# Reading an antibody interface on ribosomal RNA methyltransferase E

The target is ribosomal RNA large subunit methyltransferase E from the Parcubacteria group, or possibly one domain of it. Its site consists of helices and neighbouring loops, with hydrophobic side chains lying among charged and polar ones.

Target sequence: MYRKDRKEEYYTKKAKKEGYPARSVYKLKEIDETFGVIKEGDLVLDLGSAPGSWLSYISKKAGKVYGIDENETEIGGDNIVFIRKDINDESVLDMIRGLKFDSVVADLSPKTTGIRFLDSGLSLELSERAFFIAKKVLKEGGDFVCKIFESQESSDFIKSIGPSFKMIKRFRPKAVLRKSKEFYIVAKGFKKSKLTLGDCSESSFCVKVK

Starting antibody Fv: VH: QVQLQESGPGLVKPSETLSLTCTVSGFSSFVLFIHWVRQAPGKGLEWLGVILNNGNAAYNTPFTSRLTISVDTSKNQFSLKLSSVTAADTAVYYCARQRLDVFDHWGQGTLVTVSS VL: EIVLTQSPDFQSVTPKEKVTITCRASQSVGDSLHWYQQKPDQSPKLLIKHGSLLMSGIPSRFSGSGSGTDFTLTINSLEAEDAATYYCQQMKNAPLTFGQGTKLEIK

Structure prediction before any mutation:
Amino acid sequence: MYRKDRKEEYYTKKAKKEGYPARSVYKLKEIDETFGVIKEGDLVLDLGSAPGSWLSYISKKAGKVYGIDENETEIGGDNIVFIRKDINDESVLDMIRGLKFDSVVADLSPKTTGIRFLDSGLSLELSERAFFIAKKVLKEGGDFVCKIFESQESSDFIKSIGPSFKMIKRFRPKAVLRKSKEFYIVAKGFKKSKLTLGDCSESSFCVKVK
Amino acid sequence: QVQLQESGPGLVKPSETLSLTCTVSGFSSFVLFIHWVRQAPGKGLEWLGVILNNGNAAYNTPFTSRLTISVDTSKNQFSLKLSSVTAADTAVYYCARQRLDVFDHWGQGTLVTVSS
Amino acid sequence: EIVLTQSPDFQSVTPKEKVTITCRASQSVGDSLHWYQQKPDQSPKLLIKHGSLLMSGIPSRFSGSGSGTDFTLTINSLEAEDAATYYCQQMKNAPLTFGQGTKLEIK
């Protein structure tokens, strides 16, 4: 018999007991335990950080964490910098320019329209933006963790970013709801390309994926 | 900077097909949503449909039999064809980019007049 | 289909006045409601997304509130350049729909 409802209750209840805003923290915890993406002393960028479960987890392990979200968070701390901005706002890069991150993590979800191809495309648009930011701010050898919703287009996206890293793994945390098409990529060992026109000019003729 | 530009004939005879092109520049992505919206003189905005750069399209109900929206990704061009036009189809036609769940960039619009 | 009804249809306004425009949805749109400004002979311009989030570069005299079915656009000290037609738009469900528009003119 299905245990989905008990699994949902367990992680939600555990999050409240441990003082996290939402159960999504256990997704990052499983990723980190498996792949070691958050280390003591690290500078970490958390994209889509509200309500703050990931910020709270990261701040307990890392040296410093920057969180970016258009929504508010109540999570704060001496090593937490929260920027209330849409990650699509161009000023976001200016606010973090010059910082070099050991890890960039992104747990982004768009508001849905109920039209499947629009909702799938909206989710991928966020993942693409997250990688665009990560590519500009990651250290050589840094790690990128990103939520992905399964589709043909997202598979093409994952293939396109593969060359930028030493390793990419797909990972589905136990805390992910059973019916969700959600999984994560864990991309380790960022490679700054010597041929990096890698920002690929923001011109309309840069990169198309089919 | 993202730019959208509509082009096509400004005058179309009744019963013929209205054909417009939206050219998108200053942008590259795995995902591009382009909407068509029209505005009759002195009237409000009317959504016609949307296309994703993979060719999937959805249309507003009144237009499902007459409207085709298509894409040529090699040219970053999005096309609108509206068949069997009447004077009621006289409007300024806009293309607009959806970013996430808003229309953040609009073309300049092109007036199409349906007249004999 | 979700119908958006704006009020008023038209308003003539003295500079520096506070202006309030409402948008009522025929069913809940959550916060998937956006406000556009259209000046004469121009394309629409996004002002406010998600009912209340002001877009970058938009003057702070503009604000938005509401969720669900009832939304309000406020201009707290009208300037002459704000003479335009204002549209609400929902993106909760296809077909995507606009309000009928509210035209503001300067006295």
């Amino acid at each position: 018999m299905y245990r989905k409802d008990r699994k949902e209750e367990y992680y939600t209840k555990k999050a409240k007991k441990e003082g996290y805003p939402a159960r999504s923290v256990y997704k990052l915890k499983e990723i980190d335990e498996t792949f070691g993406v958050i280390k003591e002393g690290d500078l970490v960028l958390d994209l889509g950080s509200a309500p703050g479960s990931w910020l709270s987890y990261i701040s307990k392990k890392a040296g410093k964490v920057y969180g970016i979200d258009e929504n508010e968070t109540e999570i704060g701390g001496d090593n937490i910098v929260f920027i209330r901005k849409d990650i699509n706002d161009e000023s976001v890069l200016d606010m973090i320019r010059g910082l070099k991150f050991d890890s960039v993590v992104a747990d982004l979800s768009p508001k849905t329209t109920g039209i499947r191809f629009l909702d799938s495309g909206l989710s991928l648009e966020l993942s693409e933006r997250a990688f665009f930011i990560a590519k500009k701010v990651l250290k050589e050898g840094g790690d990128f963790v990103c939520k992905i919703f399964e589709s043909q287009e997202s598979s093409d996206f994952i293939k396109s970013i593969g060359p930028s890293f030493k390793m990419i793994k797909r990972f589905r945390p136990k805390a992910v709801l059973r019916k969700s098409k959600e999984f994560y990529i864990v991309a380790k060992g960022f490679k700054k390309s010597k041929l990096t026109l890698g920002d690929c000019s923001e011109s309309s003729f840069c990169v198309k994926v089919k | 900077q993202v730019q959208l530009q509509e082009s096509g004939p400004g005058l179309v005879k009744p019963s013929e097909t209205l054909s417009l092109t939206c050219t998108v520049s200053g942008f590259s992505s795995f995902v591009l949503f382009i909407h068509w919206v029209r505005q009759a003189p002195g009237k409000g905005l009317e959504w016609l449909g949307v296309i994703l750069n993979n060719g999937n399209a959805a249309y507003n109900t009144p237009f499902t039999s007459r409207l085709t929206i298509s894409v040529d990704t090699s040219k970053n061009q999005f096309s609108l064809k509206l068949s069997s036009v009447t004077a009621a189809d006289t409007a300024v036609y806009y293309c607009a980019r959806q970013r996430l769940d808003v229309f953040d960039h609009w073309g300049q619009g092109t007036l199409v007049t349906v007249s004999s | 289909e979700i119908v958006l009804t704006q009020s008023p249809d038209f308003q003539s306004v003295t500079p520096k006045e506070k202006v309030t425009i409402t948008c009522r949805a025929s069913q809940s749109v959550g916060d998937s409601l956006h406000w556009y400004q259209q000046k004469p002979d121009q394309s629409p311009k996004l002002l406010i997304k998600h009912g209340s989030l002001l877009m970058s570069g938009i003057p702070s005299r503009f604000s938005g509130s509401g969720s669900g079915t009832d939304f309000t656009l406020t201009i707290n000290s009208l300037e002459a350049e704000d003479a335009a037609t204002y549209y609400c738009q929902q993106m909760k469900n296809a077909p995507l729909t606009f309000g009928q528009g509210t035209k503001l003119e300067i006295k």

Residues are numbered sequentially along each chain, not by an antibody convention. Every structure and binding effect here is inferred by computation, and none is measured. Each step mutates the incumbent, the best design so far, and is judged against it.

## Step 1: heavy-chain L100Y

Does the heavy-chain L100Y variant retain less affinity than the starting design?

Prediction: No, it holds more, and it becomes the incumbent.

In CDR-H3, Leu100 rests against target Asn88, Glu125 and Leu126, with its backbone hydrogen-bonded to Glu125. Tyrosine keeps all of this, adds a hydrogen bond to Asn88 and reaches target Arg129. A ring with a polar tip seems to suit this partly polar surface. Elsewhere, heavy-chain Ser28 and Asn76 meet target Cys200 and Phe205, respectively.

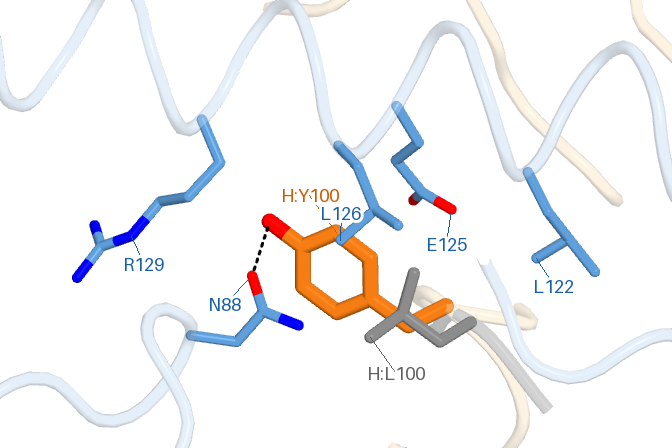
Heavy-chain L100Y, with the old side chain gray, the new one orange, and target Asn88, Leu122, Glu125, Leu126 and Arg129 blue. Each close-up shows one of several predicted models, with close polar atoms joined by dashes; the text follows the consensus of the predictions, so the two can differ.

## Step 2: heavy-chain F30P/N56D

If heavy-chain F30P/N56D were made, would binding suffer?

Prediction: Yes, severely. The incumbent stays.

Phe30 in CDR-H1 lies against target Glu128, Asp156, Phe157, Ser160 and Lys208, and its backbone hydrogen-bonds to Glu128. Asn56 in CDR-H2 touches target Phe117. The variant cannot be placed reliably, so its contacts are unknown. Proline removes both the aromatic ring and the backbone NH, while aspartate brings charge to a hydrophobic neighbour. Either could be responsible.

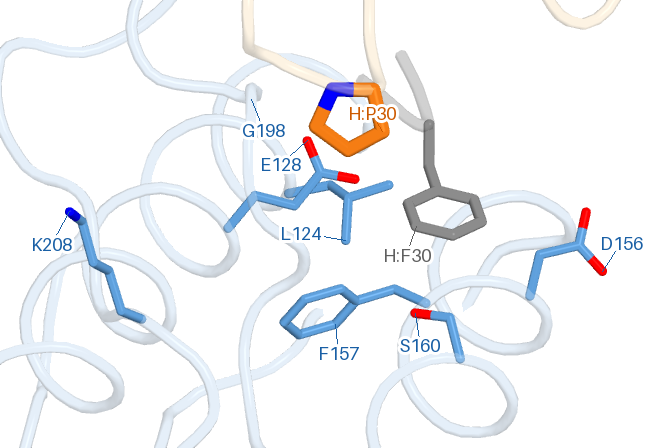
Heavy-chain F30P, with target residues including Glu128, Asp156, Phe157 and Ser160.

## Step 3: heavy-chain F30Y/V31I

Would you keep the heavy-chain F30Y/V31I variant or drop it?

Prediction: Drop it; binding suffers.

Tyr30 preserves the backbone bond to target Glu128 but loses Asp156 and Phe157. Next door in CDR-H1, Ile31 keeps valine's contacts with target Gly121 and Leu124 and adds Glu125 and Glu153. The lost ring packing may outweigh those additions, though the two mutations are not tested separately.

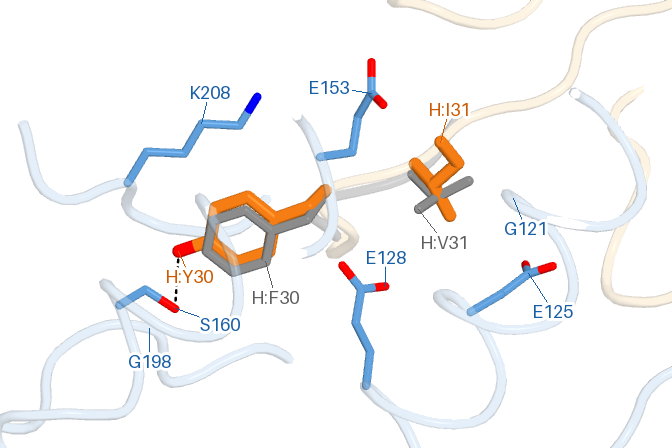
Heavy-chain F30Y/V31I, with target residues including Gly121, Glu125, Glu128, Glu153 and Ser160.

## Step 4: heavy-chain N56Q/light-chain M91L

Does pairing heavy-chain N56Q with light-chain M91L leave less affinity than the incumbent has?

Prediction: No, affinity rises, and both mutations carry forward.

Gln56 leans on target Phe117, as asparagine does. In CDR-L3, Met91 grazes target Thr112 and Thr113, whereas Leu91 makes no lasting contact. Heavy-chain Ser28 also loses target Cys200. These contacts do not explain the gain, and neither mutation can claim it alone.

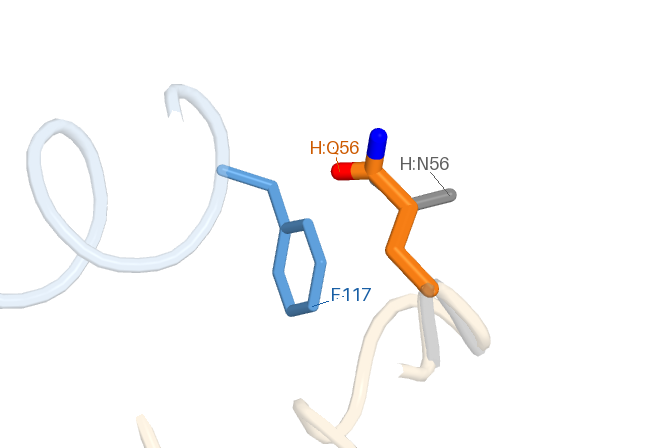
Heavy-chain N56Q beside target Phe117.

## Step 5: heavy-chain Q56F

If heavy-chain Q56F were made, would binding suffer?

Prediction: Yes, it would, so Gln56 stays.

Both side chains contact target Phe117. Pairing two aromatic rings sounds attractive, but phenylalanine finds no new partner. The contacts leave the loss unexplained; perhaps this position is exposed enough to prefer a polar end.

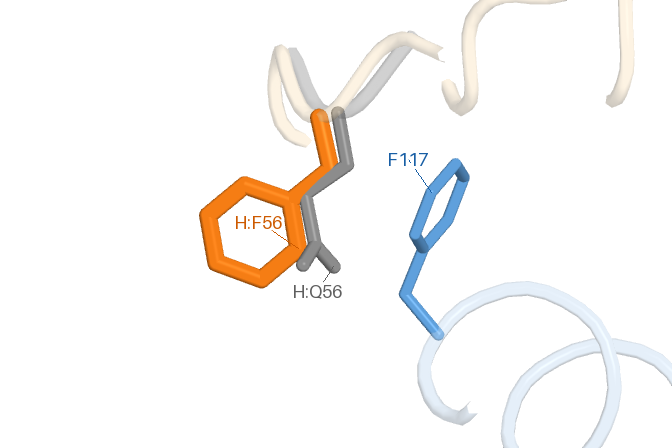
Heavy-chain Q56F beside target Phe117.

## Step 6: heavy-chain F33Y

Would you keep heavy-chain F33Y or drop it?

Prediction: Drop it; binding suffers greatly.

Phe33 in CDR-H1 sits on a target helix, against Leu118, Gly121, Leu122 and Glu125. Tyrosine retains these neighbours and hydrogen-bonds to the backbone of Leu118, Gly121 and Leu122, while light-chain His50 gains a hydrogen bond to target Glu70. Yet backbone groups within a helix generally have partners already. Pressing a hydroxyl against them may cost more in crowding and lost hydration than it returns.

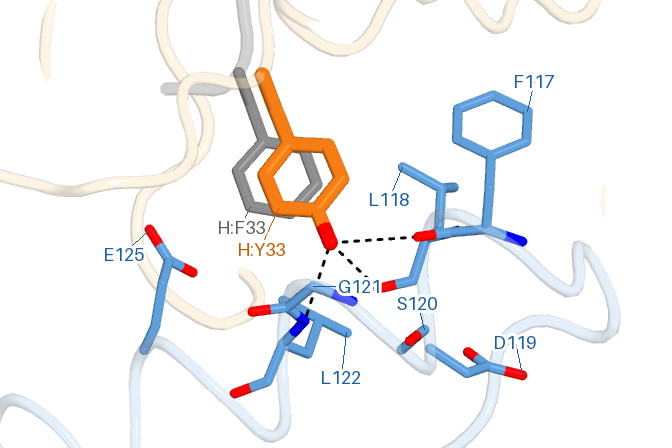
Heavy-chain F33Y, with target residues including Leu118, Gly121, Leu122 and Glu125.

## Step 7: heavy-chain V50A

Does the heavy-chain V50A variant retain less affinity than the incumbent?

Prediction: Yes, it retains less, and Val50 remains.

This CDR-H2 valine nestles against target Leu118, while alanine makes no steady contact. The shorter side chain probably leaves a gap in the hydrophobic packing.

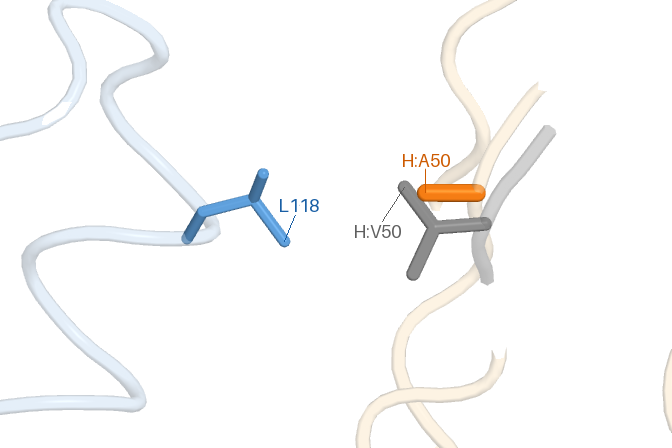
Heavy-chain V50A beside target Leu118.

## Step 8: heavy-chain N53D

Would binding suffer if heavy-chain N53D were made?

Prediction: Yes, by a wide margin. The incumbent stands.

Asn53 in CDR-H2 contacts target Val209, and the aspartate variant yields no trustworthy complex. The two side chains are similar in shape, so the likely cause is the new negative charge near an acid-rich site, or the loss of the amide's hydrogen-bond donor.

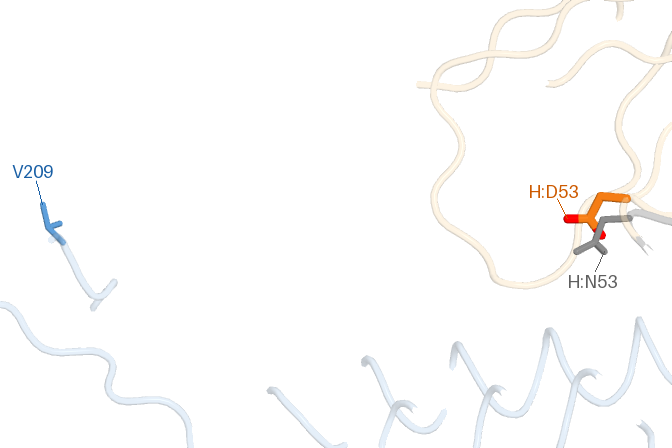
Heavy-chain N53D, with target Val209.

## Step 9: heavy-chain Y100N

Is heavy-chain Y100N one to keep or to drop?

Prediction: One to drop; binding weakens.

In the incumbent, Tyr100 lies against target Asn88 and Glu125. Asparagine preserves only the backbone hydrogen bond to Glu125. Heavy-chain Phe33 and Asn54 also lose packing against target Glu125 and Glu153, respectively, although heavy-chain Asn53 gains target Phe205 and light-chain His50 bonds to target Glu70. Taken with leucine's showing, this suggests that position 100 benefits from bulk and polarity together.

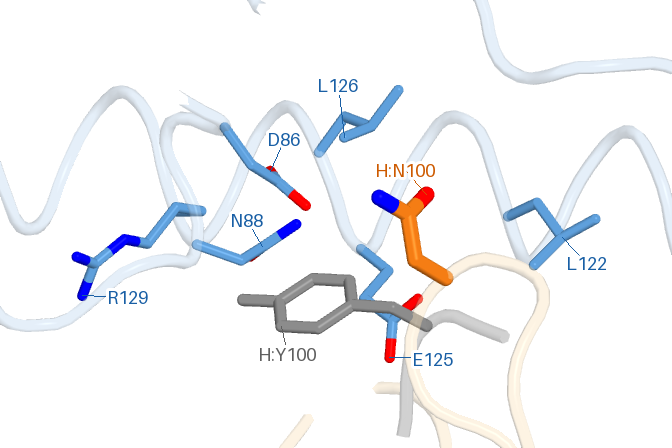
Heavy-chain Y100N, with target residues including Asn88, Glu125, Leu126 and Arg129.

## Step 10: heavy-chain D101S

Does heavy-chain D101S leave the antibody with less affinity than the incumbent?

Prediction: No, it has more, and Ser101 is carried forward.

Asp101 in CDR-H3 only brushes target Lys111, and serine just as lightly brushes target Leu122. Heavy-chain Ser28 also picks up target Cys206. Such faint contacts at position 101 explain little, but a charge that forms no firm salt bridge can be costly at an interface, and serine may relieve that cost.

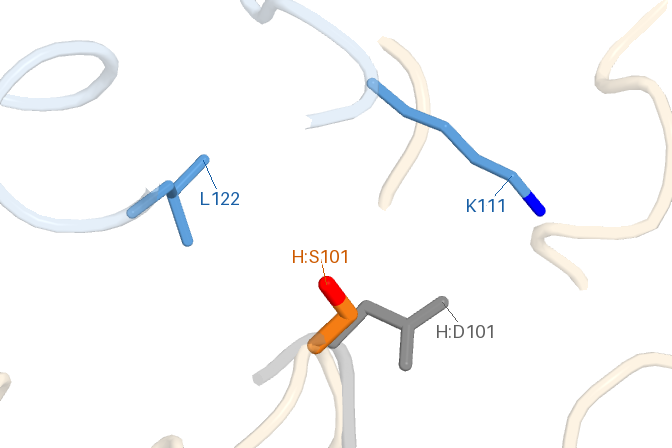
Heavy-chain D101S, with target Lys111 and Leu122.

## Step 11: heavy-chain F33I

If heavy-chain F33I were made, would binding suffer?

Prediction: No, it would actually improve, giving a new incumbent.

Isoleucine keeps target Leu118 and Leu122 while giving up Gly121 and Glu125. Around it, heavy-chain Leu52 gains target Leu118, heavy-chain Ala58 gains target Ile115, and light-chain His50 gains target Lys111. Heavy-chain Val50 loses Leu118, and heavy-chain Arg99 loses a salt bridge to target Glu128. With isoleucine ahead of phenylalanine and tyrosine far behind, space here appears limited, and a compact hydrophobic residue may let its neighbours settle closer.

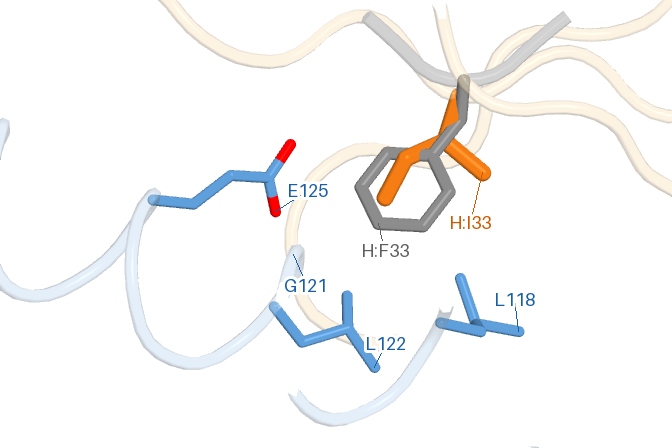
Heavy-chain F33I, with target Leu118, Gly121, Leu122 and Glu125.

## Step 12: heavy-chain Q98W

Would you keep the heavy-chain Q98W variant or drop it?

Prediction: Drop it; binding declines.

Gln98 in CDR-H3 skims target Leu118, Leu122 and Glu125. Tryptophan makes firmer contact, but with Leu122 alone. The contacts offer no clear cause, though the large ring may fit poorly among the antibody's own loops.

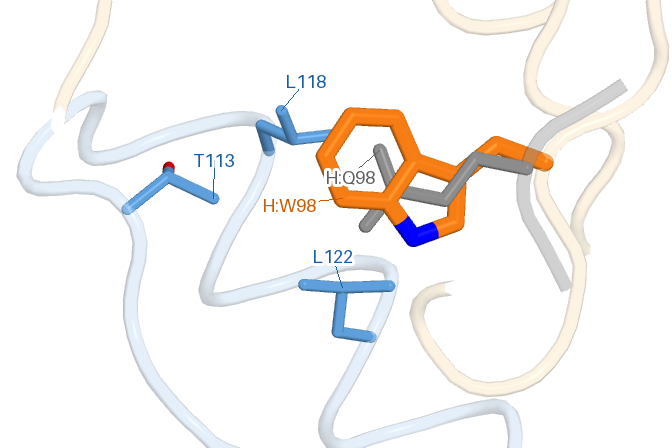
Heavy-chain Q98W, with target Thr113, Leu118 and Leu122.

## Step 13: heavy-chain V50W

Does the heavy-chain V50W variant retain less affinity than the incumbent?

Prediction: Yes, far less. Valine stays.

By now Val50 only grazes target Ile115 and Phe117, but light contact need not mean spare room. The tryptophan variant has no dependable docked arrangement, plausibly because the ring cannot fit. Since alanine also loses, this position seems to favor an intermediate size.

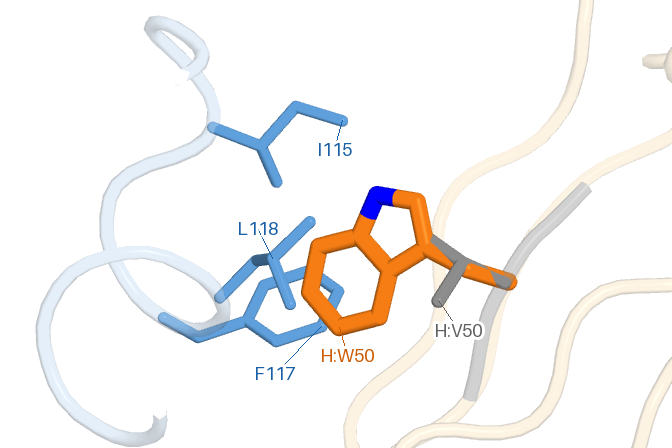
Heavy-chain V50W laid onto the incumbent's pose, with target Ile115, Phe117 and Leu118.

## Step 14: heavy-chain F30T/light-chain S32R

If heavy-chain F30T and light-chain S32R were made together, would binding suffer?

Prediction: Yes, it would, and neither is kept.

Thr30 hydrogen-bonds to target Glu128 but gives up phenylalanine's packing against Glu128, Asp156, Phe157 and Ser160. In CDR-L1, Arg32 firms up serine's glancing contact with target Lys111 and bonds to the backbone of target Thr112. The antibody shifts, with heavy-chain Val50 regaining target Leu118 and heavy-chain Ser29 losing its hydrogen bond to Glu128. The missing ring is a plausible cause, but arginine may contribute.

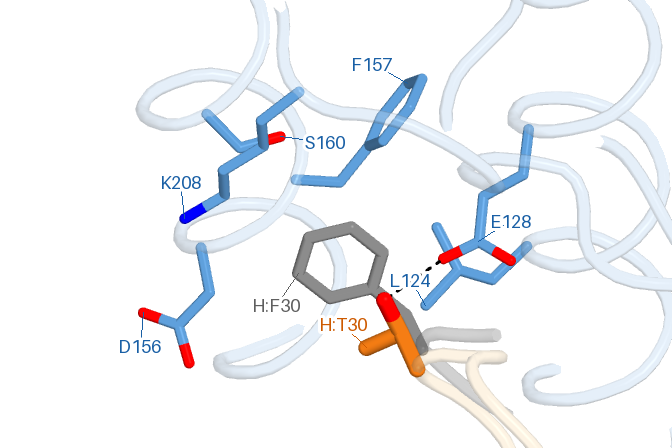
Heavy-chain F30T, with target residues including Glu128, Asp156, Phe157 and Ser160.

## What this target wants

The best design is the incumbent from step 11, combining heavy-chain F33I/N56Q/L100Y/D101S with light-chain M91L. It is predicted to bind far better than the start, and its interface is modelled with confidence.

Final sequence: VH: QVQLQESGPGLVKPSETLSLTCTVSGFSSFVLIIHWVRQAPGKGLEWLGVILNNGQAAYNTPFTSRLTISVDTSKNQFSLKLSSVTAADTAVYYCARQRYSVFDHWGQGTLVTVSS VL: EIVLTQSPDFQSVTPKEKVTITCRASQSVGDSLHWYQQKPDQSPKLLIKHGSLLMSGIPSRFSGSGSGTDFTLTINSLEAEDAATYYCQQLKNAPLTFGQGTKLEIK

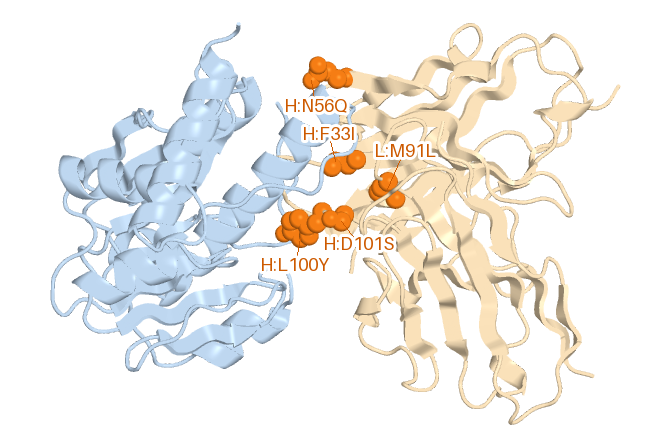
The whole final complex, with the target pale blue, the antibody pale orange, and side chains that differ from the start as orange spheres.

The predictions favor moderately sized aliphatic residues around target Ile115, Phe117, Leu118 and Leu122. Heavy-chain Ile33, Val50 and Leu52 fill that role, with Gln56 and Ala58 alongside. Rings are favored elsewhere: heavy-chain Tyr100 by target Asn88 and Glu125, and probably heavy-chain Phe30 by target Phe157, although its replacements all come paired with another mutation.

Polar contacts complete the modelled interface, though no step tests them directly. Heavy-chain Ser29 and Asn54 hydrogen-bond to target Glu128 and Glu153, respectively. Salt bridges join heavy-chain Arg99 to target Glu125, light-chain Asp31 to target Lys111, and light-chain Lys49 to target Asp86.

On the heavy chain, the predictions favor neutral polar residues over aspartate at 53 and 101. They argue against shrinking 50 or 100, and against the aromatic side chains tried at 33, 50, 56 and 98, even where these offer extra hydrogen bonds or firmer contact.